Engineer: The target is a bacterial DUF1874 domain-containing protein, a family named for having no assigned function. Its sequence: MQPISTTPASLPIGIFNGTVVTTDGLYRVQQISVEAARALVSNQAITSAVGHQAAAHLISEILGVFVAENRIQFIQQPGQLAIAIKLNIRPPEGAVLSKEEMLSIGYTLRLIERLE

Engineer: The binder is an antibody Fv, one heavy-chain and one light-chain variable domain, and it starts from: VH: EVQLQESGAELMKPGASVKISCKATGYNILVLYMEWIKQRPGHSLEWIGEIFADSGQAYYNEKVKGKVTFTADASSNTAYMQLSSLTSEDSAVYYCARYLLGDIYWGQGTTLTVSS VL: DIELTQSPATLSVTPGDSVSLSCRASQSVDKMFHWYQQKSHESPRLLIKYISKLASGIPSRFSGSGSGTDFTLSINSVETEDFGVYFCQQSSFNTATFGGGTKLDIK

The two are predicted to dock like this:
């Protein structure tokens, strides 16, 4: 007999630019590839906490989905997934970078599960 | 719908090696931990370890170090467990299980019999 | 390693009875503590996660409680589908251990 999968209706996947969670809790954190991140977001609702337009545009290109600029403090809830993107170089305020220049910026992707 | 389909029963001789497969459908293995669990007849469950398929990072129960190797193949969406130097103590049902946010969903089990 | 000791080993009951199954840890365990059910010839099934949270699809007659070293699975009004073996598990980072199991039998 095959196990019954119930993919629960989950909270939207949080997308934020940074390296740390802002709330106490029990978390599992794992670095992931862009392929894994794209697979994760392709069938899921997302919520952006990316506060700068240039970063939101770059992160949209990285993830292959629209990520809006949204200047909020991300507060991850129990049972929620999040993807943290850390850009290796912070683009200067007001800088206009070519697509190639933006894509040459290195980054690290982390999947953050808030368990409790 | 998530399904984990394990390879079929194995009859092996002492000293041999065996590779058990766990093919996932309904989700991409890159974004999840795969758990491996052993159950000898009449005994409790024993956690063998886990692999994060995206990175290949594996964590093993200390009691099975040197006995077990986990691998994963993203192109076939399949995780593998190899057991080496088989003995009668390795005769058991072996489960793969999917871990996400504290939920575990199980494969049907692979029966391994090691007999001289 | 943390050892989990379940008691009793076997519990014989009539459908409709309410029961409690005990799991004791050899040292204090955090909230990474779970309960599983395994029926004959089936894969295990998650019942309770994080001490007291029902897993998806689990009837409300199941409940979990406890802290530290002492944990309890309760079944209010046992139904015939509940017979089988129950395992406790702790899953601290990079380790996991299971209890020896409690078999719930029809009386």
């Amino acid at each position: 007999m095959q196990p019954i999968s119930t993919t629960p209706a989950s909270l939207p996947i949080g997308i934020f630019n940074g390296t740390v969670v802002t709330t106490d809790g029990l978390y599992r954190v794992q670095q992931i590839s862009v392929e894994a991140a794209r697979a994760l977001v392709s069938n899921q609702a997302i919520t952006s906490a990316v506060g700068h337009q240039a970063a939101a545009h770059l992160i949209s290109e990285i993830l292959g989905v629209f990520v809006a600029e949204n200047r909020i403090q991300f507060i991850q809830q129990p049972g929620q997934l999040a993807i943290a993107i850390k850009l290796n170089i912070r683009p200067p305020e007001g800088a206009v970078l070519s697509k190639e220049e933006m894509l040459s910026i290195g980054y690290t992707l982390r999947l953050i599960e808030r368990l409790e | 719908e998530v399904q984990l389909q394990e390879s079929g029963a194995e009859l092996m001789k002492p000293g041999a090696s065996v590779k058990i497969s766990c093919k996932a459908t309904g989700y991409n293995i890159l974004v999840l931990y795969m758990e491996w669990i052993k159950q000898r007849p009449g005994h409790s469950l024993e956690w063998i370890g886990e692999i994060f398929a995206d990175s290949g990072q594996a964590y093993y129960n200390e009691k099975v170090k040197g006995k077990v190797t986990f691998t994963a193949d993203a192109s076939s969406n399949t995780a593998y467990m190899q057991l080496s130097s088989l003995t009668s103590e390795d005769s058991a049902v072996y489960y793969c299980a999917r871990y996400l946010l504290g939920d575990i969903y199980w494969g049907q089990g692979t029966t391994l019999t090691v007999s001289s | 390693d943390i050892e989990l000791t379940q008691s009793p080993a076997t519990l014989s009951v009539t459908p409709g009875d309410s029961v409690s199954l005990s799991c004791r840890a050899s040292q204090s365990v955090d909230k990474m503590f779970h309960w599983y059910q395994q029926k004959s010839h089936e894969s295990p099934r998650l019942l309770i996660k994080y001490i007291s949270k029902l897993a998806s699809g689990i009837p409300s007659r199941f409940s979990g409680s406890g802290s530290g070293t002492d944990f309890t699975l309760s079944i209010n009004s046992v139904e015939t589908e509940d017979f089988g073996v129950y395992f406790c598990q702790q899953s601290s980072f990079n380790t996991a251990t299971f209890g020896g199991g409690t078999k719930l039998d029809i009386k």

Engineer: How does it sit? I'm numbering residues sequentially along each chain.

Analyst: The modelled heavy chain covers most of the site. Asn28, Leu30 and Val31 in CDR-H1 lie against a target helix, touching Ala39, Ala36 and Leu40. Tyr33 stacks on the target's Arg28 and hydrogen-bonds to Gln30, while Glu50 forms a salt bridge with Arg28. In CDR-H2, Phe52 covers Gln30 and Ile32, and Asp54 hydrogen-bonds to Ser33, both side chain and backbone. Leu101 in CDR-H3 meets Gly79 and Leu81. The light chain adds Met32 on Leu26 and Leu115, Tyr50 on Leu115 and Glu116, and Lys53 paired with Glu116. All of this, including every outcome we discuss, is computed from predicted structures and how their interfaces score; nothing here is a laboratory measurement.

Engineer: Take a triple mutant first: heavy-chain V31G and D54E, with light-chain Y50F. What happens?

Analyst: It is predicted to bind far worse, so the starting design stays the reference. No dependable placement emerges, leaving no new contacts to read. Val31 had covered Ala36 and Leu40, Asp54 had held Ser33 and touched Ala36, and Tyr50 had rested on Leu115 and Glu116. Glycine has no side chain to cover the helix, which may contribute, but the three effects can't be separated.

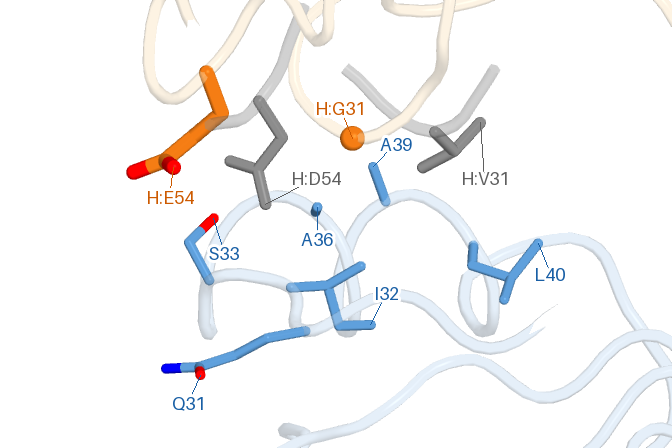
Heavy-chain D54E and V31G near the target's Ser33, Ala36 and Leu40, old side chains gray, new ones orange and target residues blue, with the mutant laid onto the earlier pose. These views use one predicted model apiece and draw its polar contacts as dashes; only those that persist from model to model count as bonds in the text.

Engineer: Now D54E with two other heavy-chain substitutions, S55Q beside it in CDR-H2 and L101F in CDR-H3?

Analyst: The modelled interface deteriorates badly, and the reference is unchanged. Again the mutant's position is too uncertain to interpret. In the reference, Ser55 only grazes Gln30, whereas Asp54 and Leu101 make real contacts, the latter with Gly79 and Leu81. All three replacements are larger, so crowding is a plausible cause, though not one we can pin on a single residue.

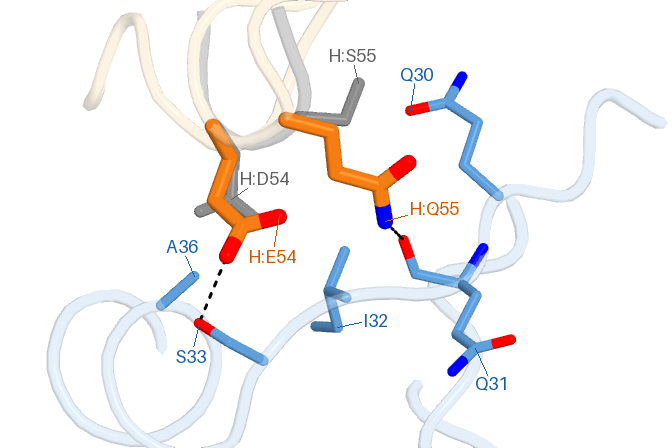
Heavy-chain D54E and S55Q, with the target's Gln30, Ile32, Ser33 and Ala36.

Engineer: What if D54E comes with heavy-chain G102F in CDR-H3 and light-chain S56N in CDR-L2?

Analyst: This mutant falls far behind in the prediction and is not carried forward. Gly102 and light-chain Ser56 have no steady target contact in the reference, so only Asp54 has known interactions to lose. Glutamate keeps the negative charge but is longer, which may disturb the fit at Ser33. Still, glycine to phenylalanine is a drastic change, and it could be the culprit instead.

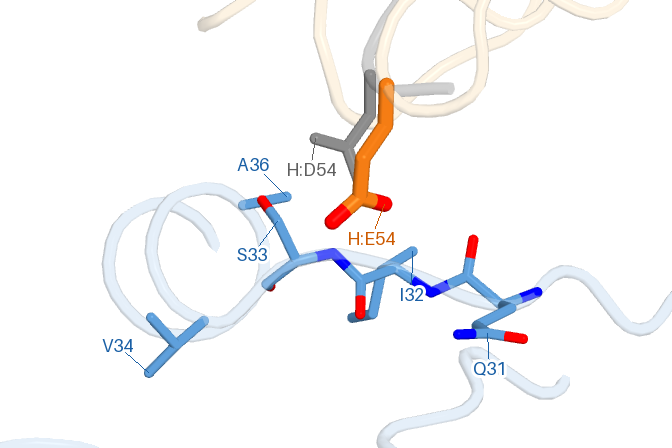
Heavy-chain D54E, with the target's Ile32, Ser33 and Ala36, the mutant laid onto the earlier pose.

Engineer: Next, a single heavy-chain substitution in CDR-H1: V31P.

Analyst: Predicted affinity increases by a large margin, and this mutant becomes the reference. Curiously, Pro31 keeps its contact with Leu40 but gives up Ala36, while Tyr33 gains packing on Gln30. So the direct contacts don't account for the size of the gain. Proline restricts the backbone, and a better-held loop is a reasonable inference.

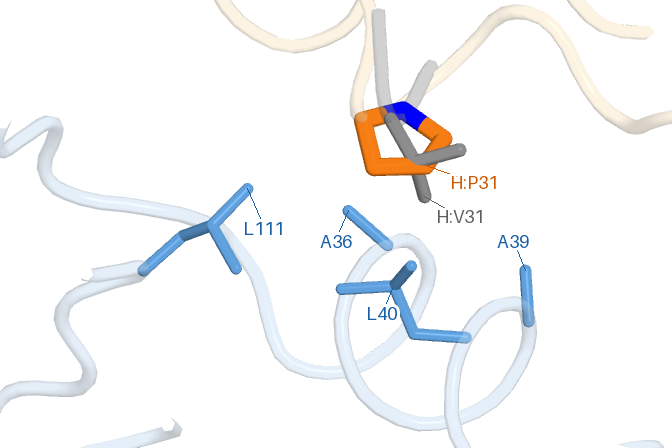
Heavy-chain V31P, with the target's Ala36, Ala39 and Leu40.

Engineer: And heavy-chain Y33V, two positions along?

Analyst: Worse: the substitution is predicted to destabilize the complex, and Pro31 with Tyr33 remains the reference. Tyr33 packs on and hydrogen-bonds to both Arg28 and Gln30. Val33 merely grazes them, the binder shifts, and Phe52 loses Ile32. Valine is small and can't hydrogen-bond through its side chain, which probably explains the loss.

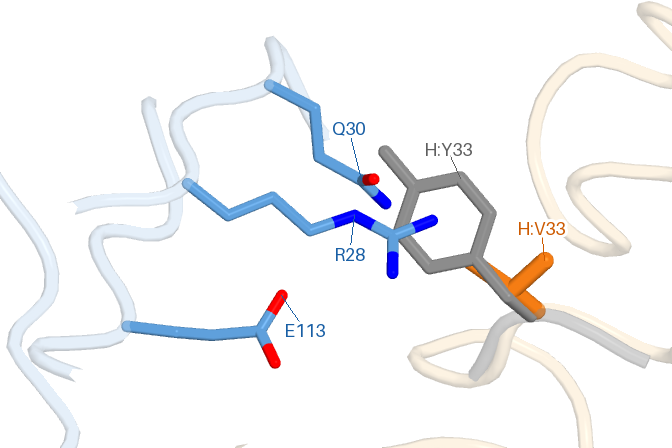
Heavy-chain Y33V, with the target's Arg28, Gln30 and Glu113.

Engineer: Suppose heavy-chain P31V restores the original valine, alongside L101A and I104T in CDR-H3?

Analyst: This one is predicted to bind far worse, so the reference holds. The model gives no trustworthy arrangement for it. Pro31 had touched Leu40; Leu101 had packed on Gly79, Leu81 and Glu113, with its backbone hydrogen-bonded to Glu113; Ile104 had no steady target contact. Losing proline's restraint may matter, but the combination doesn't isolate it.

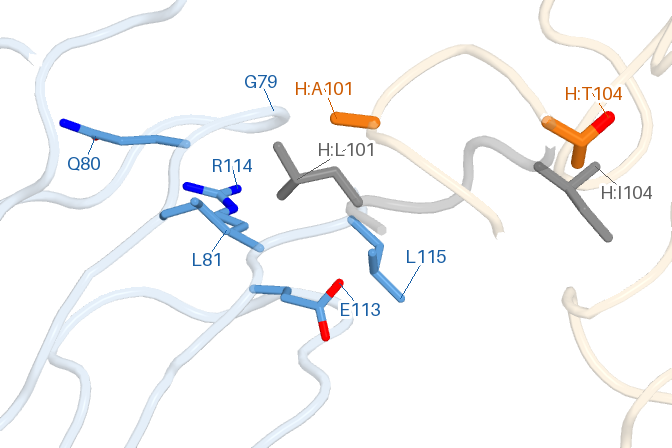
Heavy-chain L101A and I104T, with the target's Gly79, Leu81 and Glu113, the mutant laid onto the earlier pose.

Engineer: Three more heavy-chain substitutions together: S55T in CDR-H2, plus L100G and L101I in CDR-H3?

Analyst: The complex is predicted to be strongly destabilized, and the mutant is dropped. Its pose is unreliable as well. Leu100 had packed on Glu113, next to Leu101's broader contacts, while Ser55 contributed little. Replacing Leu100 with glycine removes a whole side chain from that patch, a likely but unproven contributor.

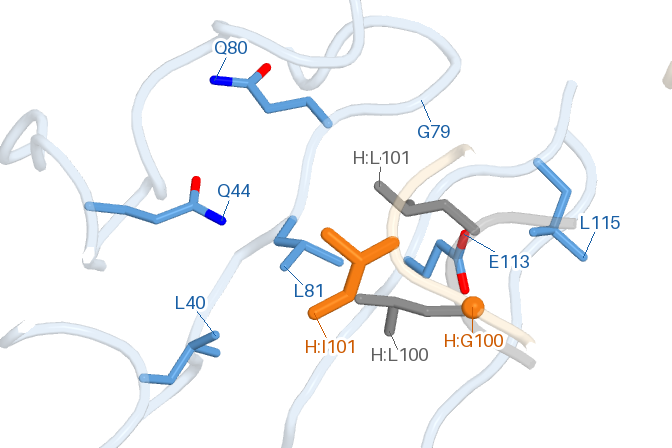
Heavy-chain L101I and L100G, with the target's Gly79, Leu81 and Glu113.

Engineer: How about heavy-chain D54W with light-chain M32Y and Y50R?

Analyst: Far behind the reference in the prediction, which therefore stands. The modelled binder has no settled position. Asp54 had hydrogen-bonded to Ser33 and packed on it and Ala36; light-chain Met32 had covered Leu26, and Tyr50 had covered Leu115 and Glu116. Tryptophan is much bulkier than aspartate and lacks its charge, so it looks a poor replacement at Ser33, though the light-chain changes may share the blame.

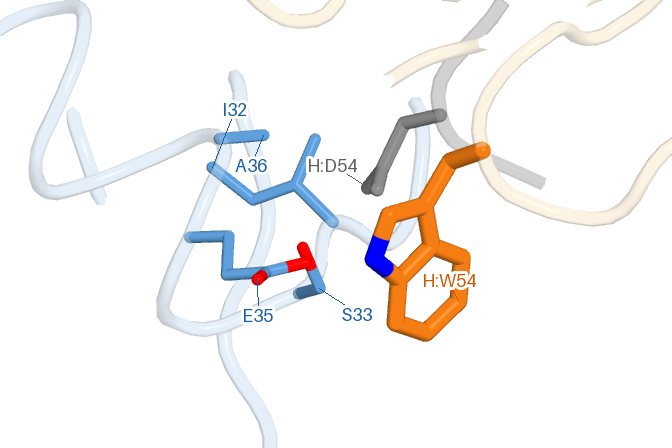
Heavy-chain D54W, with the target's Ile32, Ser33 and Ala36, the mutant laid onto the earlier pose.

Engineer: Then a run of CDR-H3 substitutions in the heavy chain: Y99N, L100R and L101A?

Analyst: The modelled interface improves, and this triple mutant is the new reference. Arg100 trades packing on Glu113 for packing on Leu81 and a hydrogen bond to Gln44. Ala101 retains Gly79 and the backbone hydrogen bond to Glu113 but loses Leu81. Asn99, like Tyr99, makes only weak contact. Nearby, Tyr33 moves its packing from Gln30 to Glu113, Phe52 gains Leu111, and Asp54 no longer packs on Ser33. Arginine's long, polar side chain may suit the reach to Gln44, but the gain belongs to the set.

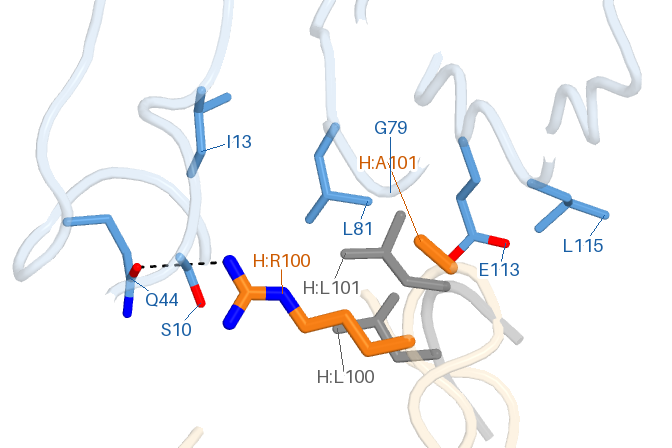
Heavy-chain L101A and L100R, with the target's Gln44, Gly79, Leu81 and Glu113.

Engineer: Back to heavy-chain Tyr33, this time as Y33H.

Analyst: It comes out behind in the prediction, so Tyr33 stays in the reference. His33 still packs on Arg28 and adds a hydrogen bond to it, yet loses Glu113, and Phe52 loses Leu111. Histidine is aromatic but smaller than tyrosine, so reduced coverage is the likely reason, in keeping with the result for valine.

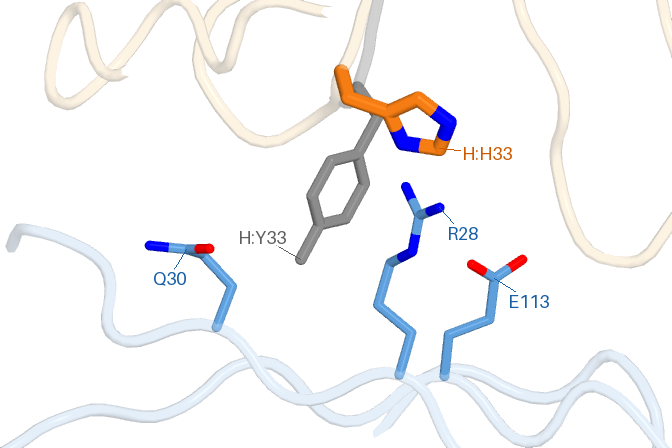
Heavy-chain Y33H, with the target's Arg28, Gln30 and Glu113.

Engineer: Heavy-chain N28D and L30V in CDR-H1, together with D54E?

Analyst: Predicted affinity decreases sharply, and the reference is kept. This time the contacts can be read. Asp28 and Val30 keep only faint contact with Ala39 and Ala36, and Leu30's packing on Glu35 disappears. Glu54 retains the hydrogen bonds to Ser33 but swaps Ala36 for Ile32. The binder shifts, and Tyr33's new hydrogen bond to Gln30 doesn't compensate. Thinner coverage of the helix is a fair inference, with the three contributions still entangled.

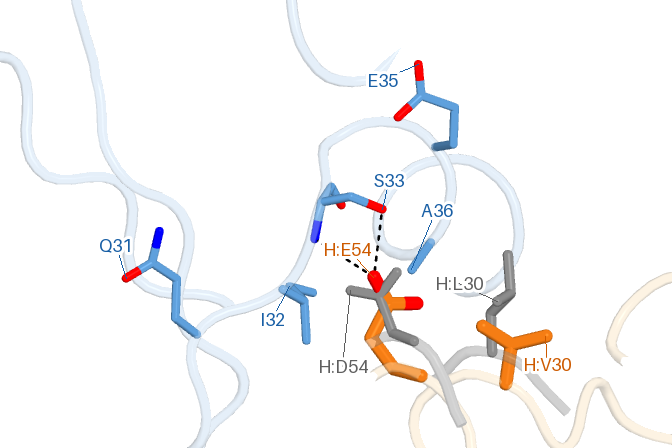
Heavy-chain D54E and L30V, with the target's Ile32, Ser33, Glu35 and Ala36.

Engineer: What of heavy-chain N28V and G102D, with light-chain K31P in CDR-L1?

Analyst: This mutant is predicted to bind much worse and goes no further. None of the three new residues has a steady target contact. Asn28 had packed on Ala39; Gly102 and light-chain Lys31 had only brushed Leu115 and Glu116. As the pose moves, Tyr33 loses Glu113, Phe52 loses Leu111, and Ala101 exchanges Gly79 for Leu115. K31P also removes a positive charge near Glu116, one possible factor among several.

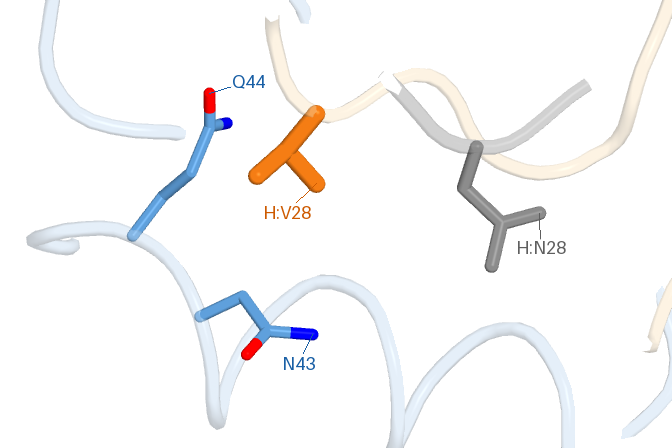
Heavy-chain N28V, with the target's Asn43 and Gln44, the old binder laid onto the new pose.

Engineer: Heavy-chain L30W and E50W, plus light-chain M32V?

Analyst: The prediction puts it behind, and the reference survives. Trp30 packs on Ala36 and Ala39 but gives up Glu35, and Val32 packs on Leu26. Trp50, however, only skims Gln30 where Glu50 had bridged to Arg28. The shifted pose gains polar contacts from Gln57 and Asn99, while Asn28 loses Ala39 and Tyr33 exchanges Glu113 for Gln30. Losing a negative charge opposite Arg28 is the clearest likely cost, though not an isolated one.

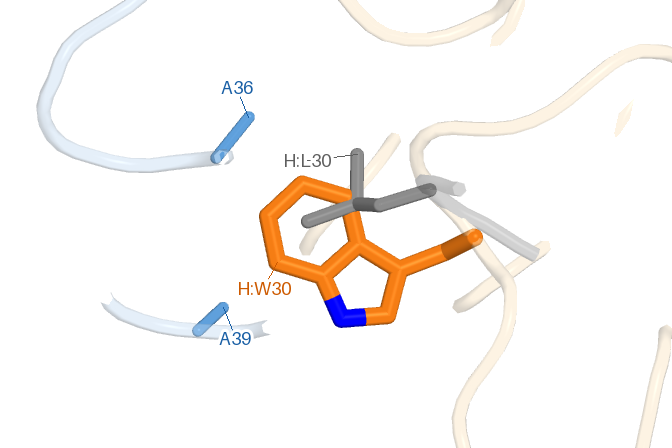
Heavy-chain L30W, with the target's Ala36 and Ala39, the old binder laid onto the new pose.

Engineer: A small one in CDR-H2: heavy-chain F52Y, alone.

Analyst: Small in size, but the modelled interface deteriorates greatly, and Phe52 stays in the reference. Tyr52 still packs on Gln30 but loses Ile32 and Leu111, and Tyr33 loses Glu113. The added hydroxyl makes the ring more polar, which probably suits those two hydrophobic neighbors less well.

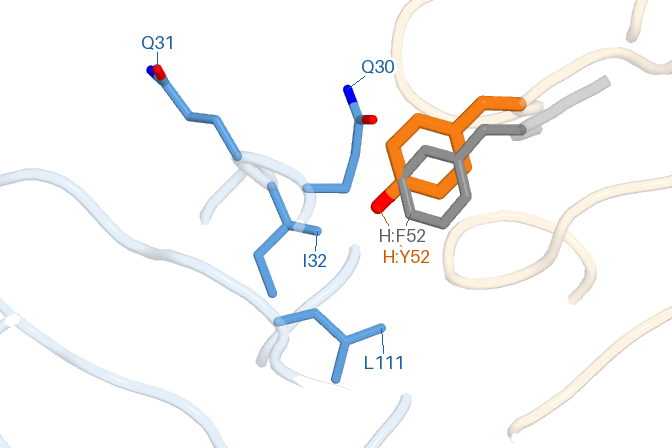
Heavy-chain F52Y, with the target's Gln30, Ile32 and Leu111.

Engineer: Now heavy-chain L32V, with light-chain M32R and K53R?

Analyst: This mutant comes out ahead in the prediction and takes over as the reference. Light-chain Arg53 forms a salt bridge with Glu116 and hydrogen-bonds to Leu115's backbone, where Lys53 had made only weak contact. Arg32 packs on Leu26, and light-chain Lys31 now packs on Glu116. In the heavy chain, Val32 has no steady contact, as before, while Pro31 gains Ala36. Positive charge facing Glu116 is a sensible explanation, but the substitutions aren't tested separately.

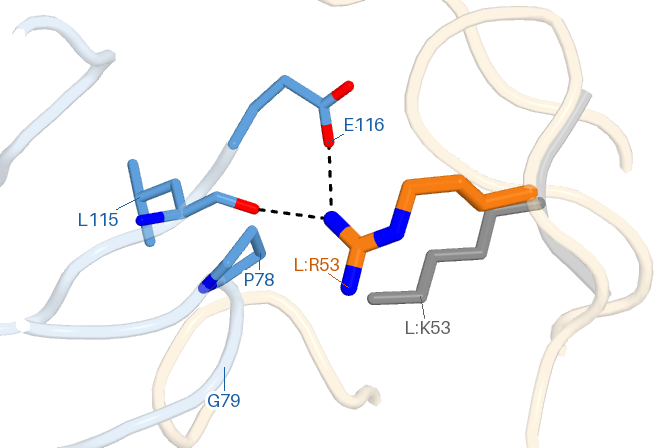
Light-chain K53R, with the target's Pro78, Leu115 and Glu116.

Engineer: And light-chain L54S, next door in CDR-L2?

Analyst: Predicted affinity is essentially unchanged, so the reference stays as it is. Neither Leu54 nor Ser54 has a steady target contact, which fits the flat result.

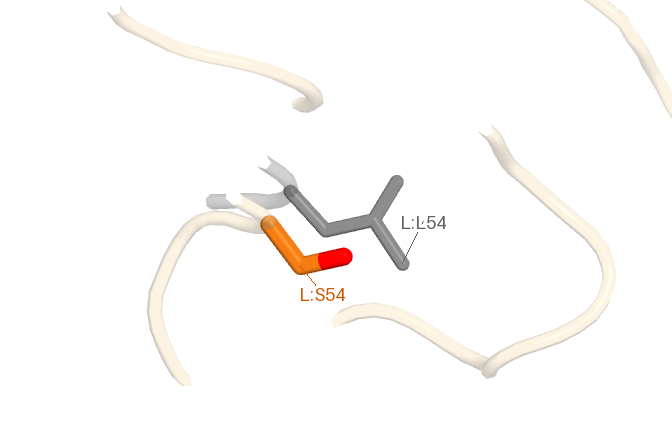
Light-chain L54S, with no target residue close enough to be drawn.

Engineer: Which design leads overall?

Analyst: The mutant carrying heavy-chain L32V and light-chain M32R and K53R, on top of the earlier gains. It is predicted to bind far better than the starting design, with a confidently modelled interface. Its sequences: VH: EVQLQESGAELMKPGASVKISCKATGYNILPVYMEWIKQRPGHSLEWIGEIFADSGQAYYNEKVKGKVTFTADASSNTAYMQLSSLTSEDSAVYYCARNRAGDIYWGQGTTLTVSS VL: DIELTQSPATLSVTPGDSVSLSCRASQSVDKRFHWYQQKSHESPRLLIKYISRLASGIPSRFSGSGSGTDFTLSINSVETEDFGVYFCQQSSFNTATFGGGTKLDIK

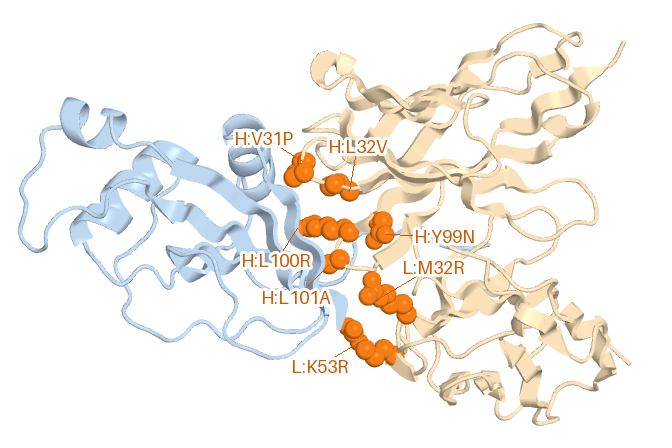
The whole final complex, target pale blue and binder pale orange, with side chains that differ from the start as orange spheres.

Engineer: So what does this target want from a binder?

Analyst: The predictions favor a large aromatic at heavy-chain 33, where tyrosine outdoes valine and histidine against Arg28 and its surroundings, and a purely hydrophobic ring at 52, facing Ile32 and Leu111. Those lessons, like proline's advantage over valine at 31, rest on single substitutions.

The rest is more tentative. Keep Asp54 for Ser33: glutamate and tryptophan appear only in losing combinations. Keep Glu50 opposite Arg28, and Asn28 and Leu30 against the helix. In CDR-H3, arginine at 100 with alanine at 101 works as part of a set; alanine at 101 also appears in a losing one, so context matters. On the light chain, retain Tyr50 and favor positive charge at 31 and 53 near Glu116, with arginine at 32 acceptable over Leu26. Avoid stripping side chains from the helix-facing loop, losing the charge at 50, or putting bulk or charge at Gly102, remembering that those warnings come from combined changes. Light-chain 54 seems free to vary between leucine and serine.